Nanobody variants against a DUF1840 domain-containing protein

The target was a DUF1840 domain-containing protein from Pseudomonadota: MSLYRFKSRETGDLVMLAQHGKRLLEILGKDPSGPGVVMHQQMPAAIQAIRDAIVLEEADQKRQIEEAAARGDVAPVFDQVSLRMRSAPFIEMLERCEKAGVEIVWGV

The starting nanobody, numbered sequentially like the target, was: EVQLVESGGGLVQPGRSLTLSCAASGFTSSITYMGWYRQAPGKQRELVAAIIRGEPRYADSVKGRFTISRDNAKNSIYLQMNSLRPEDTALYYCAALVSDVLEYYWGQGTQVTVSS

Predicted starting complex, target first:
């Protein structure tokens, strides 16, 4: 089980399972396979992209529950830790780094 | 120069329909995300619907009532809003995310008012 590490001099490191870090970077349109950066000017767009992804995941999950009920099927079971919960520390990191004018890096 | 121009807003009675349009111009890269957002007075801007890599997605509050579509020939997206309610009253914005630079581009907005 591998880890992903997001680094910033403002907040220190944020560590998560590699699959979750990869998902966050894909939402941002960043390449998860190598080193990278989010500059402080990009952080408002990054936060918006993650919040949009959360809204859409929750709407899709609700739709799946409603469709299963309409068929008379057992409701689907989702991960107990949602994208909303997994991304919350990263959104906090983005908010702090944006305010401080410092970047977030990974793969270094 | 990148531009997004919304149109089609107006005053309508509850239960009626409106179609919003957003014309995109000046983009040099393929746009894989375009969406509609709204902001009611005193509230934060919220996502309404988006087309992501050609797939429509909707926020829960508008599911079953609103339909997003794209006309590639006109480089435009549309929001068909049916069964309008007073709580749909808001300034509606079109947006596009250009992933290469991680930047959202926004239109100026078109007002939708649902009132009897």
């Amino acid at each position: 089980m591998s880890l992903y590490r997001f680094k910033s001099r403002e907040t220190g490191d944020l560590v998560m399972l590699a699959q979750h870090g990869k998902r966050l970077l894909e939402i941002l349109g960043k390449d998860p396979s190598g080193p990278g950066v989010v500059m402080h000017q990009q952080m408002p767009a990054a936060i918006q992209a993650i919040r949009d992804a959360i809204v859409l995941e929750e709407a899709d999950q609700k739709r799946q529950i409603e469709e299963a009920a309409a068929r008379g099927d057992v409701a689907p079971v989702f991960d107990q830790v949602s994208l909303r919960m997994r991304s919350a520390p990263f959104i906090e990191m983005l908010e702090r780094c944006e305010k401080a004018g410092v970047e977030i890096v990974w793969g270094v | 120069e990148v531009q997004l121009v919304e149109s089609g807003g107006g005053l309508v009675q509850p239960g009626r329909s409106l179609t919003l349009s957003c014309a995109a111009s000046g983009f040099t890269s393929s746009i894989t995300y375009m969406g509609w957002y709204r902001q009611a007075p005193g509230k934060q801007r919220e996502l309404v619907a988006a087309i992501i890599r050609g797939e429509p997605r909707y926020a829960d509050s508008v599911k079953g009532r609103f339909t997003i579509s794209r006309d590639n020939a006109k480089n435009s997206i549309y929001l068909q809003m049916n069964s309008l309610r007073p709580e749909d009253t808001a300034l509606y914005y079109c947006a596009a995310l250009v992933s290469d630079v991680l930047e959202y581009y926004w239109g100026q907005g078109t007002q939708v008012t649902v009132s009897s």

All structures and binding outcomes here came from computed models of the complex, and none was measured.

The first candidate, with L102D and Y104L, was predicted to bind far less tightly than the starting design, which remained the running best. In the binder's CDR3, L102 had rested against target L28, Q42 and A46, while Y104 had covered target A45, Q48 and A49 and hydrogen-bonded to D52. The variant had no reliable pose. Putting a charge beside nonpolar side chains may have been costly, as may losing the tyrosine ring.

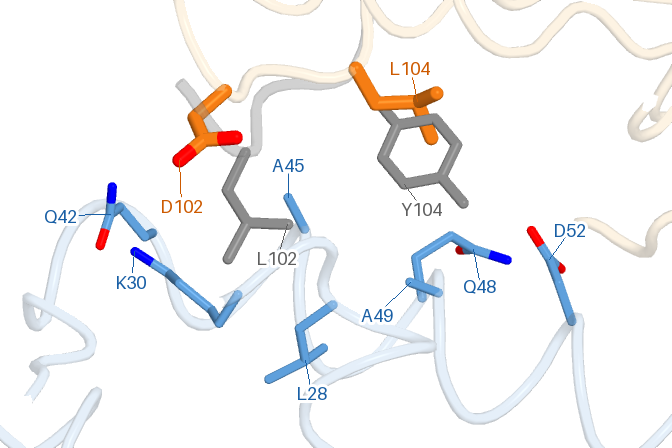
L102D and Y104L on the earlier pose near target L28, Q42, A49 and D52, with old side chains gray, new ones orange and target residues blue. Throughout, dashed lines are the polar contacts of just the one model drawn; the text goes by what most predictions agree on, which may be fewer bonds.

Taken together, R57K and L102F appeared to strongly disfavor binding in the prediction. Binder R57, in CDR2, had lain against target L56, and binder L102 against target L28, Q42 and A46. Lysine kept the charge and phenylalanine the hydrophobicity, yet the complex could not be modelled with confidence, suggesting that shape mattered at one or both positions.

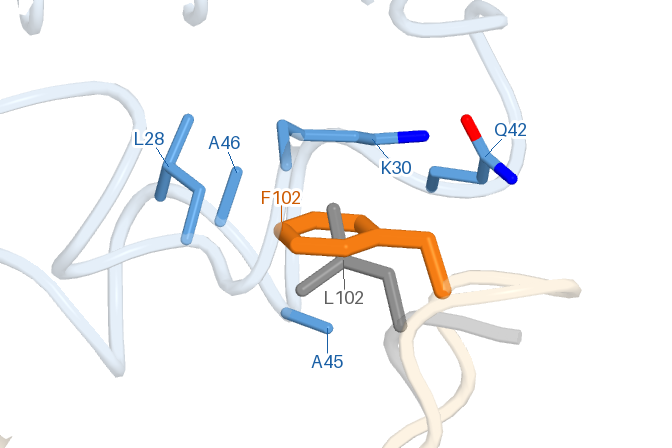
L102F beside target L28, Q42 and A46.

The predicted affinity with S99R and L102F trailed that of the running best by a wide margin. The small binder S99 had sat against G29 in a target loop, next to the target L28 touched by binder L102. Both edits added bulk and may have crowded this region, but no dependable pose was available to confirm it.

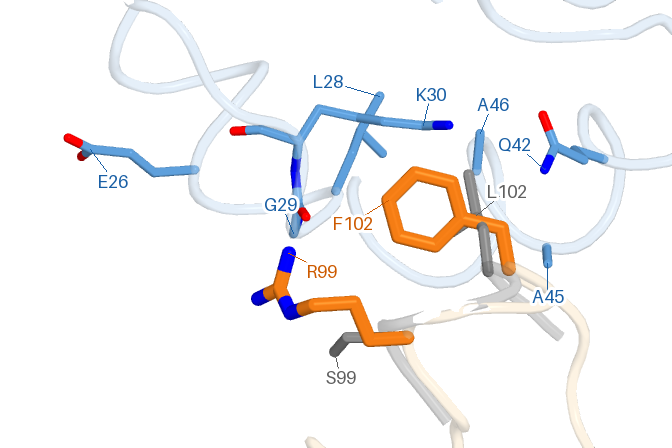
L102F and S99R on the earlier pose, with target L28, G29, Q42 and A46.

L102H with Y104K was likely a large setback. The binder's leucine and tyrosine had between them covered target A45, A46 and A49, and the variant found no convincing placement. Alanines offer only methyl groups, so a polar histidine and a charged lysine would plausibly gain little there in return for shedding water.

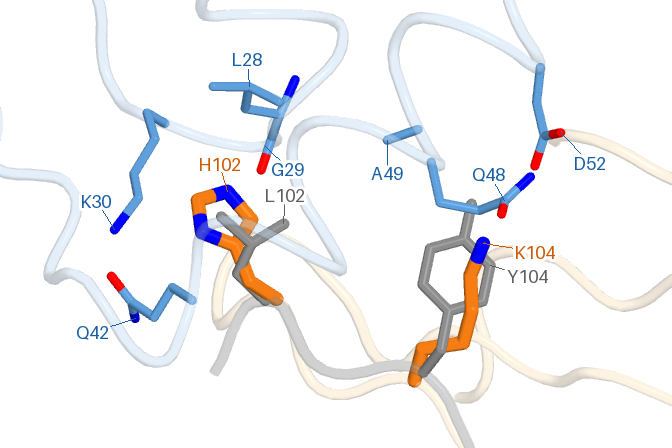
L102H and Y104K on the earlier pose, with target L28, Q42, A49 and D52.

The R57N, Y104R variant was predicted to bind much less tightly than the running best. Asparagine shortened the binder side chain that had reached target L56, and arginine replaced the ring lying over target A45, Q48 and A49. An arginine might in principle pair with target D52, but no trustworthy pose emerged to support that.

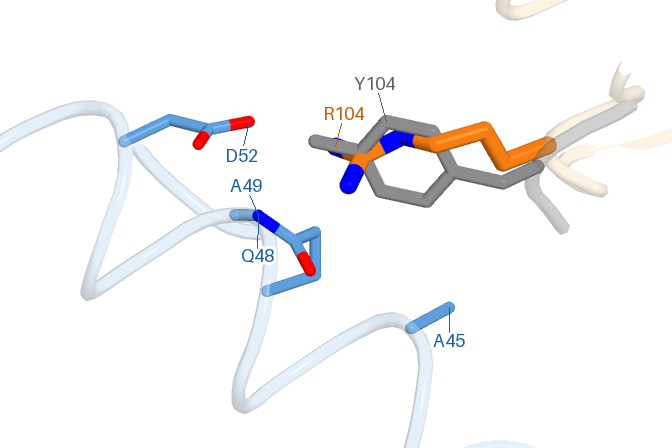
Y104R on the earlier pose, with target A45, Q48, A49 and D52.

As a pair, V101M and Y104R appeared to weigh heavily against binding in the model. Binder V101 had hydrogen-bonded to target Q42 through its backbone, which methionine could also supply. Losing the Y104 ring from the target helix therefore seemed the likelier cause, although the pose was uncertain and neither edit was tested alone.

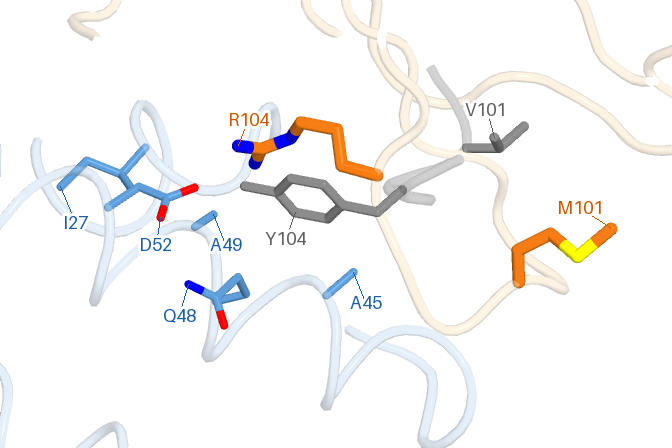
Y104R and V101M with target I27, A45, A49 and D52.

The affinity computed for I52D with Y104W fell far below that of the running best. Binder I52 had only grazed target L56, but aspartate put a charge beside that nonpolar residue. Tryptophan kept binder position 104 aromatic while enlarging it and removing the hydroxyl that had bonded to target D52. With no settled pose, either edit could have been responsible.

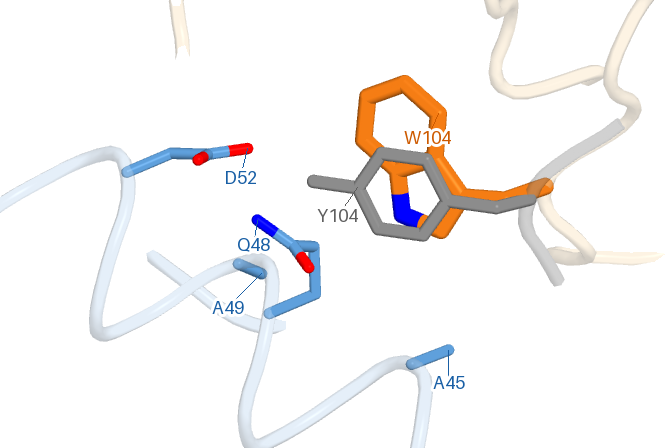
Y104W on the earlier pose, with target A45, Q48, A49 and D52.

L102P with Y104F was likely a major step back. Proline removed the binder leucine that had met target L28, Q42 and A46, and may also have distorted CDR3 by restricting its backbone. Phenylalanine retained a ring but could not hydrogen-bond to target D52. The variant could not be placed reliably.

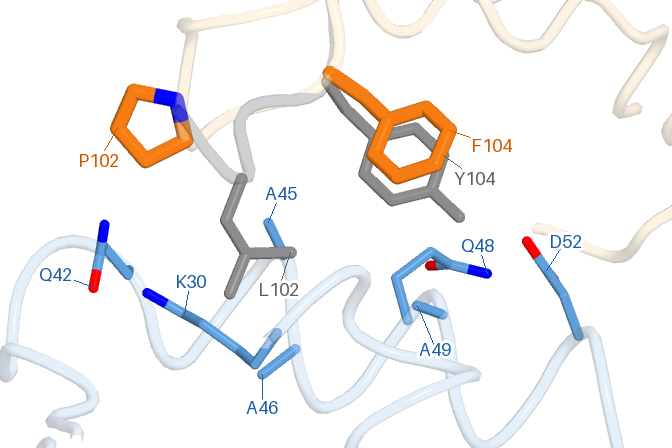
Y104F and L102P on the earlier pose, with target Q42, A46, A49 and D52.

The I52R, Y58E variant was predicted to bind far more tightly than the running best and took its place, carrying both CDR2 edits forward. Their own contacts were slight: binder R52 brushed target I27, A49 and A53 instead of L56, and binder E58 skimmed target L56 and A59 as the tyrosine had. The clearer changes lay elsewhere. Binder R57 gained packing and a salt bridge with target D60. Binder Y33 and Y104 lost their hydrogen bonds to target D52, with Y104 bonding to the backbone of target A49 instead. The benefit may thus have been indirect, through better seating of CDR2.

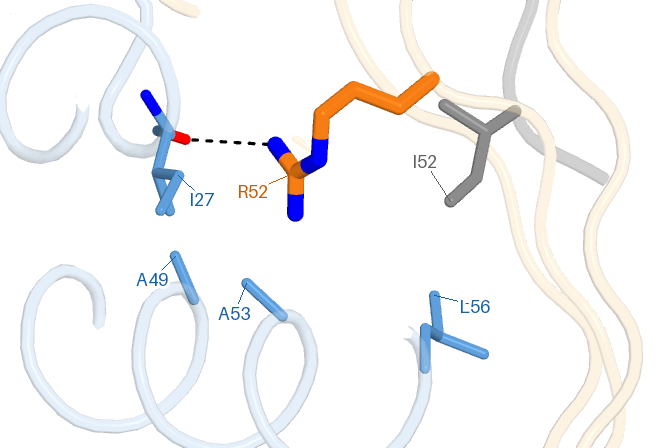
I52R with target I27, A49, A53 and L56.

Together, Y33K and E103P appeared to disfavor binding in the prediction. Binder Y33 and E103 had made only glancing contact with target D52 and A45, respectively. The variant adopted a different pose, in which P103 lay against target L17 and H20 and K33 had no consistent partner. The original residues may have supported the binding loops more than their sparse contacts suggested.

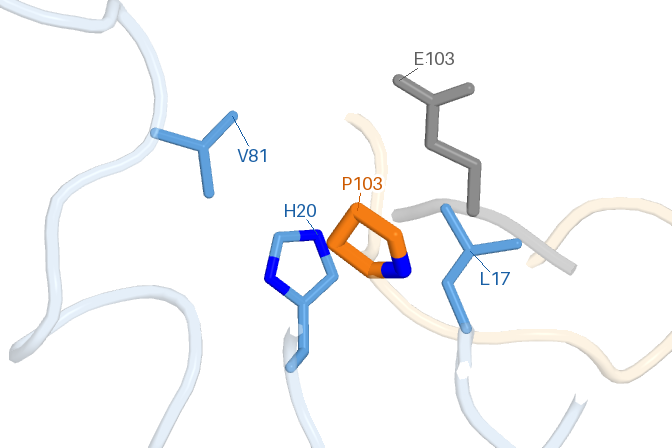
E103P with target L17, H20 and V81, the old binder laid onto the new pose.

The expected affinity with E58D and Y104D lagged far behind that of the running best. E58D shortened a side chain that hardly reached the target. Y104D removed the ring covering target A45, Q48 and A49, along with its bond to the A49 backbone, and risked repelling target D52. It looked the more disruptive edit, though there was no credible pose to inspect.

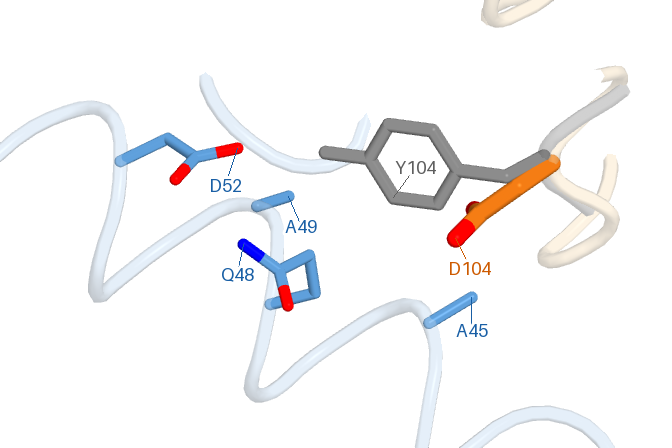
Y104D on the earlier pose, with target A45, Q48, A49 and D52.

A50S with L102T was likely a severe setback. Binder A50 had just reached target L56, whereas L102 in the running best nestled among target L28, K30, V38, Q42 and A46. Both edits added a hydroxyl near nonpolar surface, and threonine may have been too short to fill the leucine's place. The pose was left unresolved.

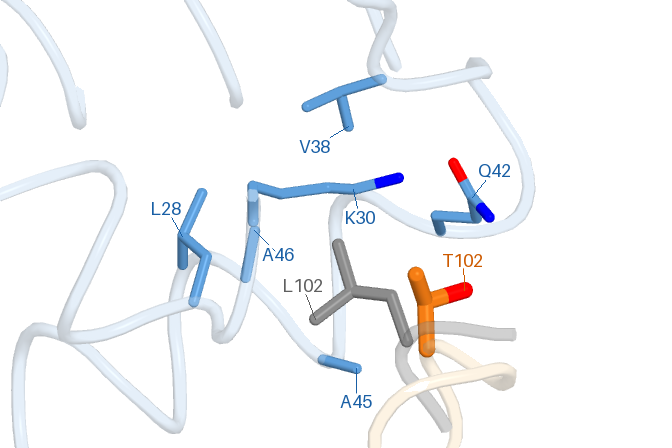
L102T on the earlier pose, with target L28, V38, Q42 and A46.

The R52L, E58Y variant was modelled as binding less tightly than the running best. Binder L52 only brushed target L56, and the restored Y58 stayed in light contact with target L56 and A59. Binder Y104 regained its hydrogen bond to target D52, but binder R57 lost its salt bridge to target D60, and binder R53 lost a hydrogen bond to the backbone of target E26. Those CDR2 losses plausibly outweighed the gain.

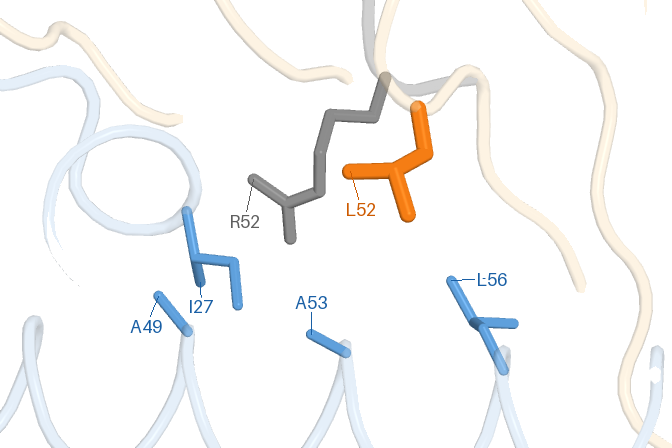
R52L with target I27, A49, A53 and L56.

In combination, R52L and R57Y appeared to sharply reduce predicted binding. Binder R52 had touched the target only lightly, but R57 had leaned on target L56 and D60 and paired with the latter's charge. Tyrosine could offer packing but no salt bridge, which may explain why no firm pose was found, although R52L could also have contributed.

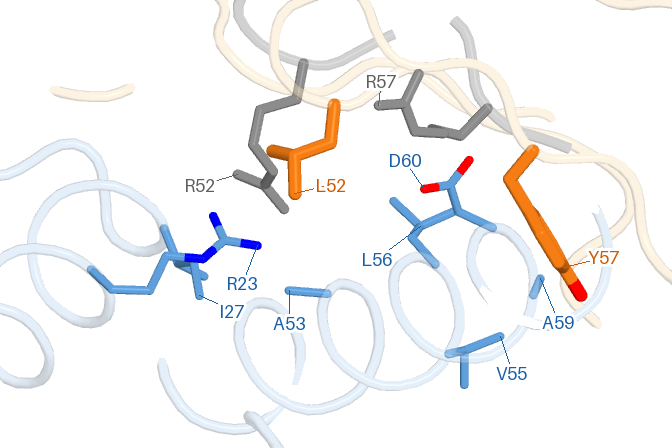
R57Y and R52L with target I27, A53, L56 and D60.

The predicted affinity with Y33A and E58Y fell far short of the running best's. Binder Y33 had skimmed target D52, and binder E58 target L56 and A59. Such faint contacts did not explain the drop, and the variant had no reliable pose. This was another loss involving a return to Y58, though removing most of side chain 33 may have mattered too.

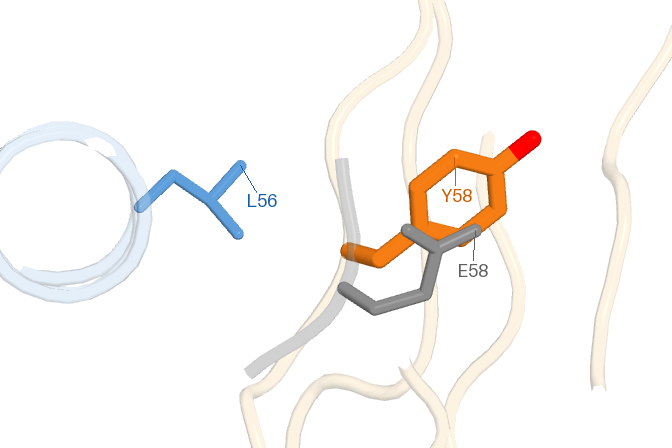
E58Y beside target L56.

Y33I with R52I was likely an improvement, and it became the running best, keeping E58 and restoring the original I52. Two marginal contacts turned into close ones: binder I33, in CDR1, settled against target A49, and binder I52 against target A53 and L56. Compact, branched hydrocarbon side chains seemed to suit this nonpolar helix face. Binder T32 also came to rest on target G29, while binder R53 exchanged its hydrogen bond to the backbone of target E26 for packing against that residue.

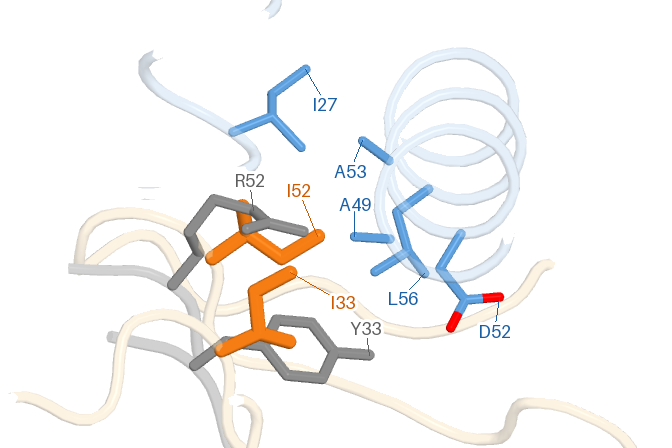
R52I and Y33I with target A49, D52, A53 and L56.

The E103M, Y104F variant was predicted to bind far more weakly than the running best. Binder Y104 had covered target A45, Q48 and A49, with E103 just reaching A45. The pose changed, putting F104 against target A59, D60 and R63 and leaving M103 without a lasting contact. The tyrosine hydroxyl or the glutamate's charge may have helped to specify where CDR3 sat.

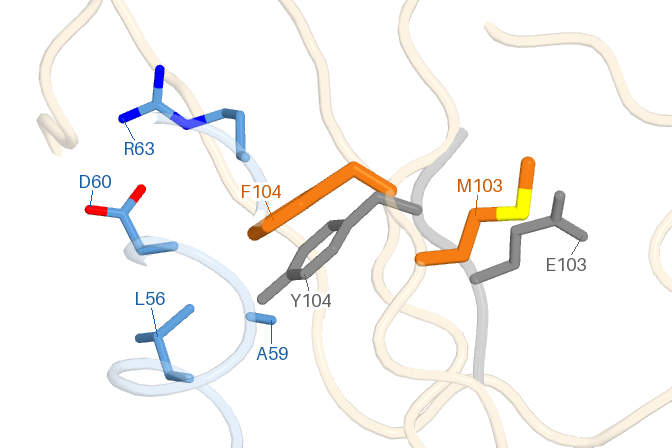
Y104F and E103M with target L56, A59, D60 and R63, the old binder laid onto the new pose.

Taken together, R53H and E103L appeared to disfavor binding in the model. Binder H53 still lay against target E26 but lacked the arginine's salt bridge, and L103 grazed target A45 as the glutamate had. New packing of binder I52 on target I27 and binder L102 on target A46 did not compensate. The contacts could not establish whether the cost came from histidine at 53 or leucine at 103.

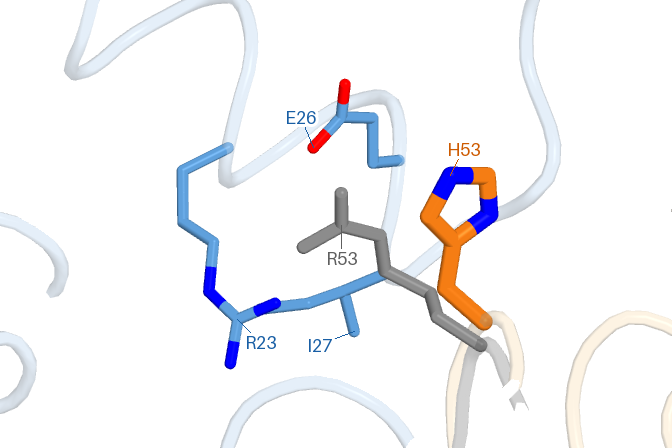
R53H with target R23, E26 and I27.

The computed affinity with R53G and R57S roughly equalled that of the running best, which was retained. Binder G53 lost steady contact with target E26, while S57 kept touching target L56 and replaced the salt bridge to target D60 with a hydrogen bond. Binder T32 gained hydrogen bonds to the backbones of target E26 and G29, and binder I52 reached target I27. These gains may have offset the two lost salt bridges, neither of which proved indispensable in this model.

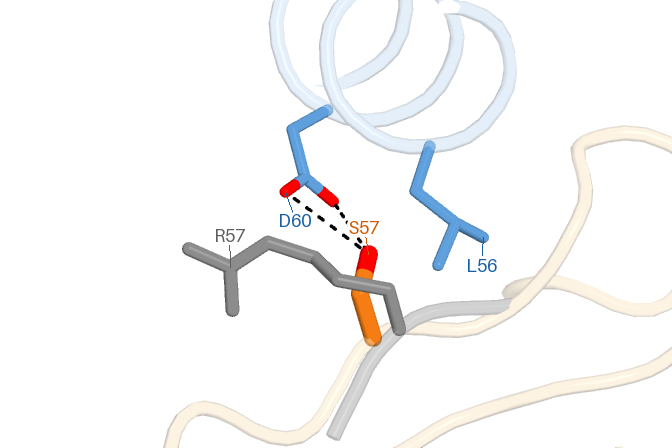
R57S with target L56 and D60.

The best design overall came from the Y33I, R52I candidate. It differed from the start only by Y33I and Y58E and was predicted to bind far better: EVQLVESGGGLVQPGRSLTLSCAASGFTSSITIMGWYRQAPGKQRELVAAIIRGEPREADSVKGRFTISRDNAKNSIYLQMNSLRPEDTALYYCAALVSDVLEYYWGQGTQVTVSS

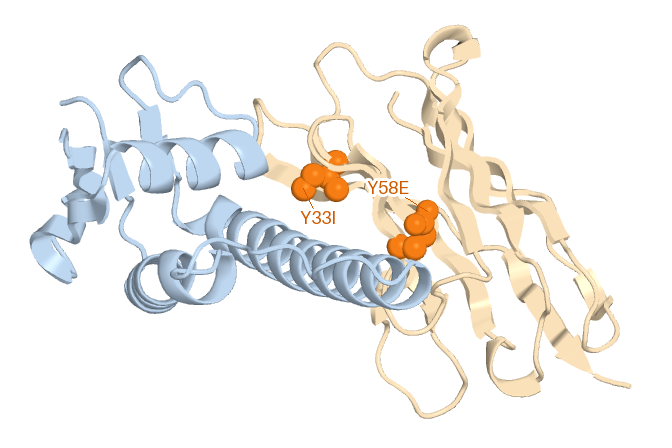
The final complex, with the target pale blue, the binder pale orange and side chains that differ from the start as orange spheres.

The predictions favored a binder that covered the target's helical face from A45 to L56 with nonpolar surface. Binder I33 sat on target A49, binder I52 on target A53 and L56, and framework L47 on target D52, V55 and L56. In CDR3 they favored leucine at 102, against target L28, V38 and Q42, and tyrosine at 104, over target A45, Q48 and A49. Glutamate at binder position 58 was present in both improved designs, although its effect was never isolated.

Polar contacts completed the favored interface. Binder Y37 hydrogen-bonded to target D52, and the backbone of binder V101 to target Q42. Binder R53, R57, D60 and K63 formed salt bridges with target E26, D60, K62 and E66, respectively. The framework contacts were never varied, and the two arginines could jointly give way to glycine and serine with little predicted change.

Above all, the predictions argued against replacing binder L102 or Y104. Every candidate that altered either fared far worse, even with similar side chains, though each carried two edits. Candidates that changed binder E103, restored Y58 or put lysine or alanine at position 33 also lost ground, so a sparse contact was no sign that a position could be changed freely.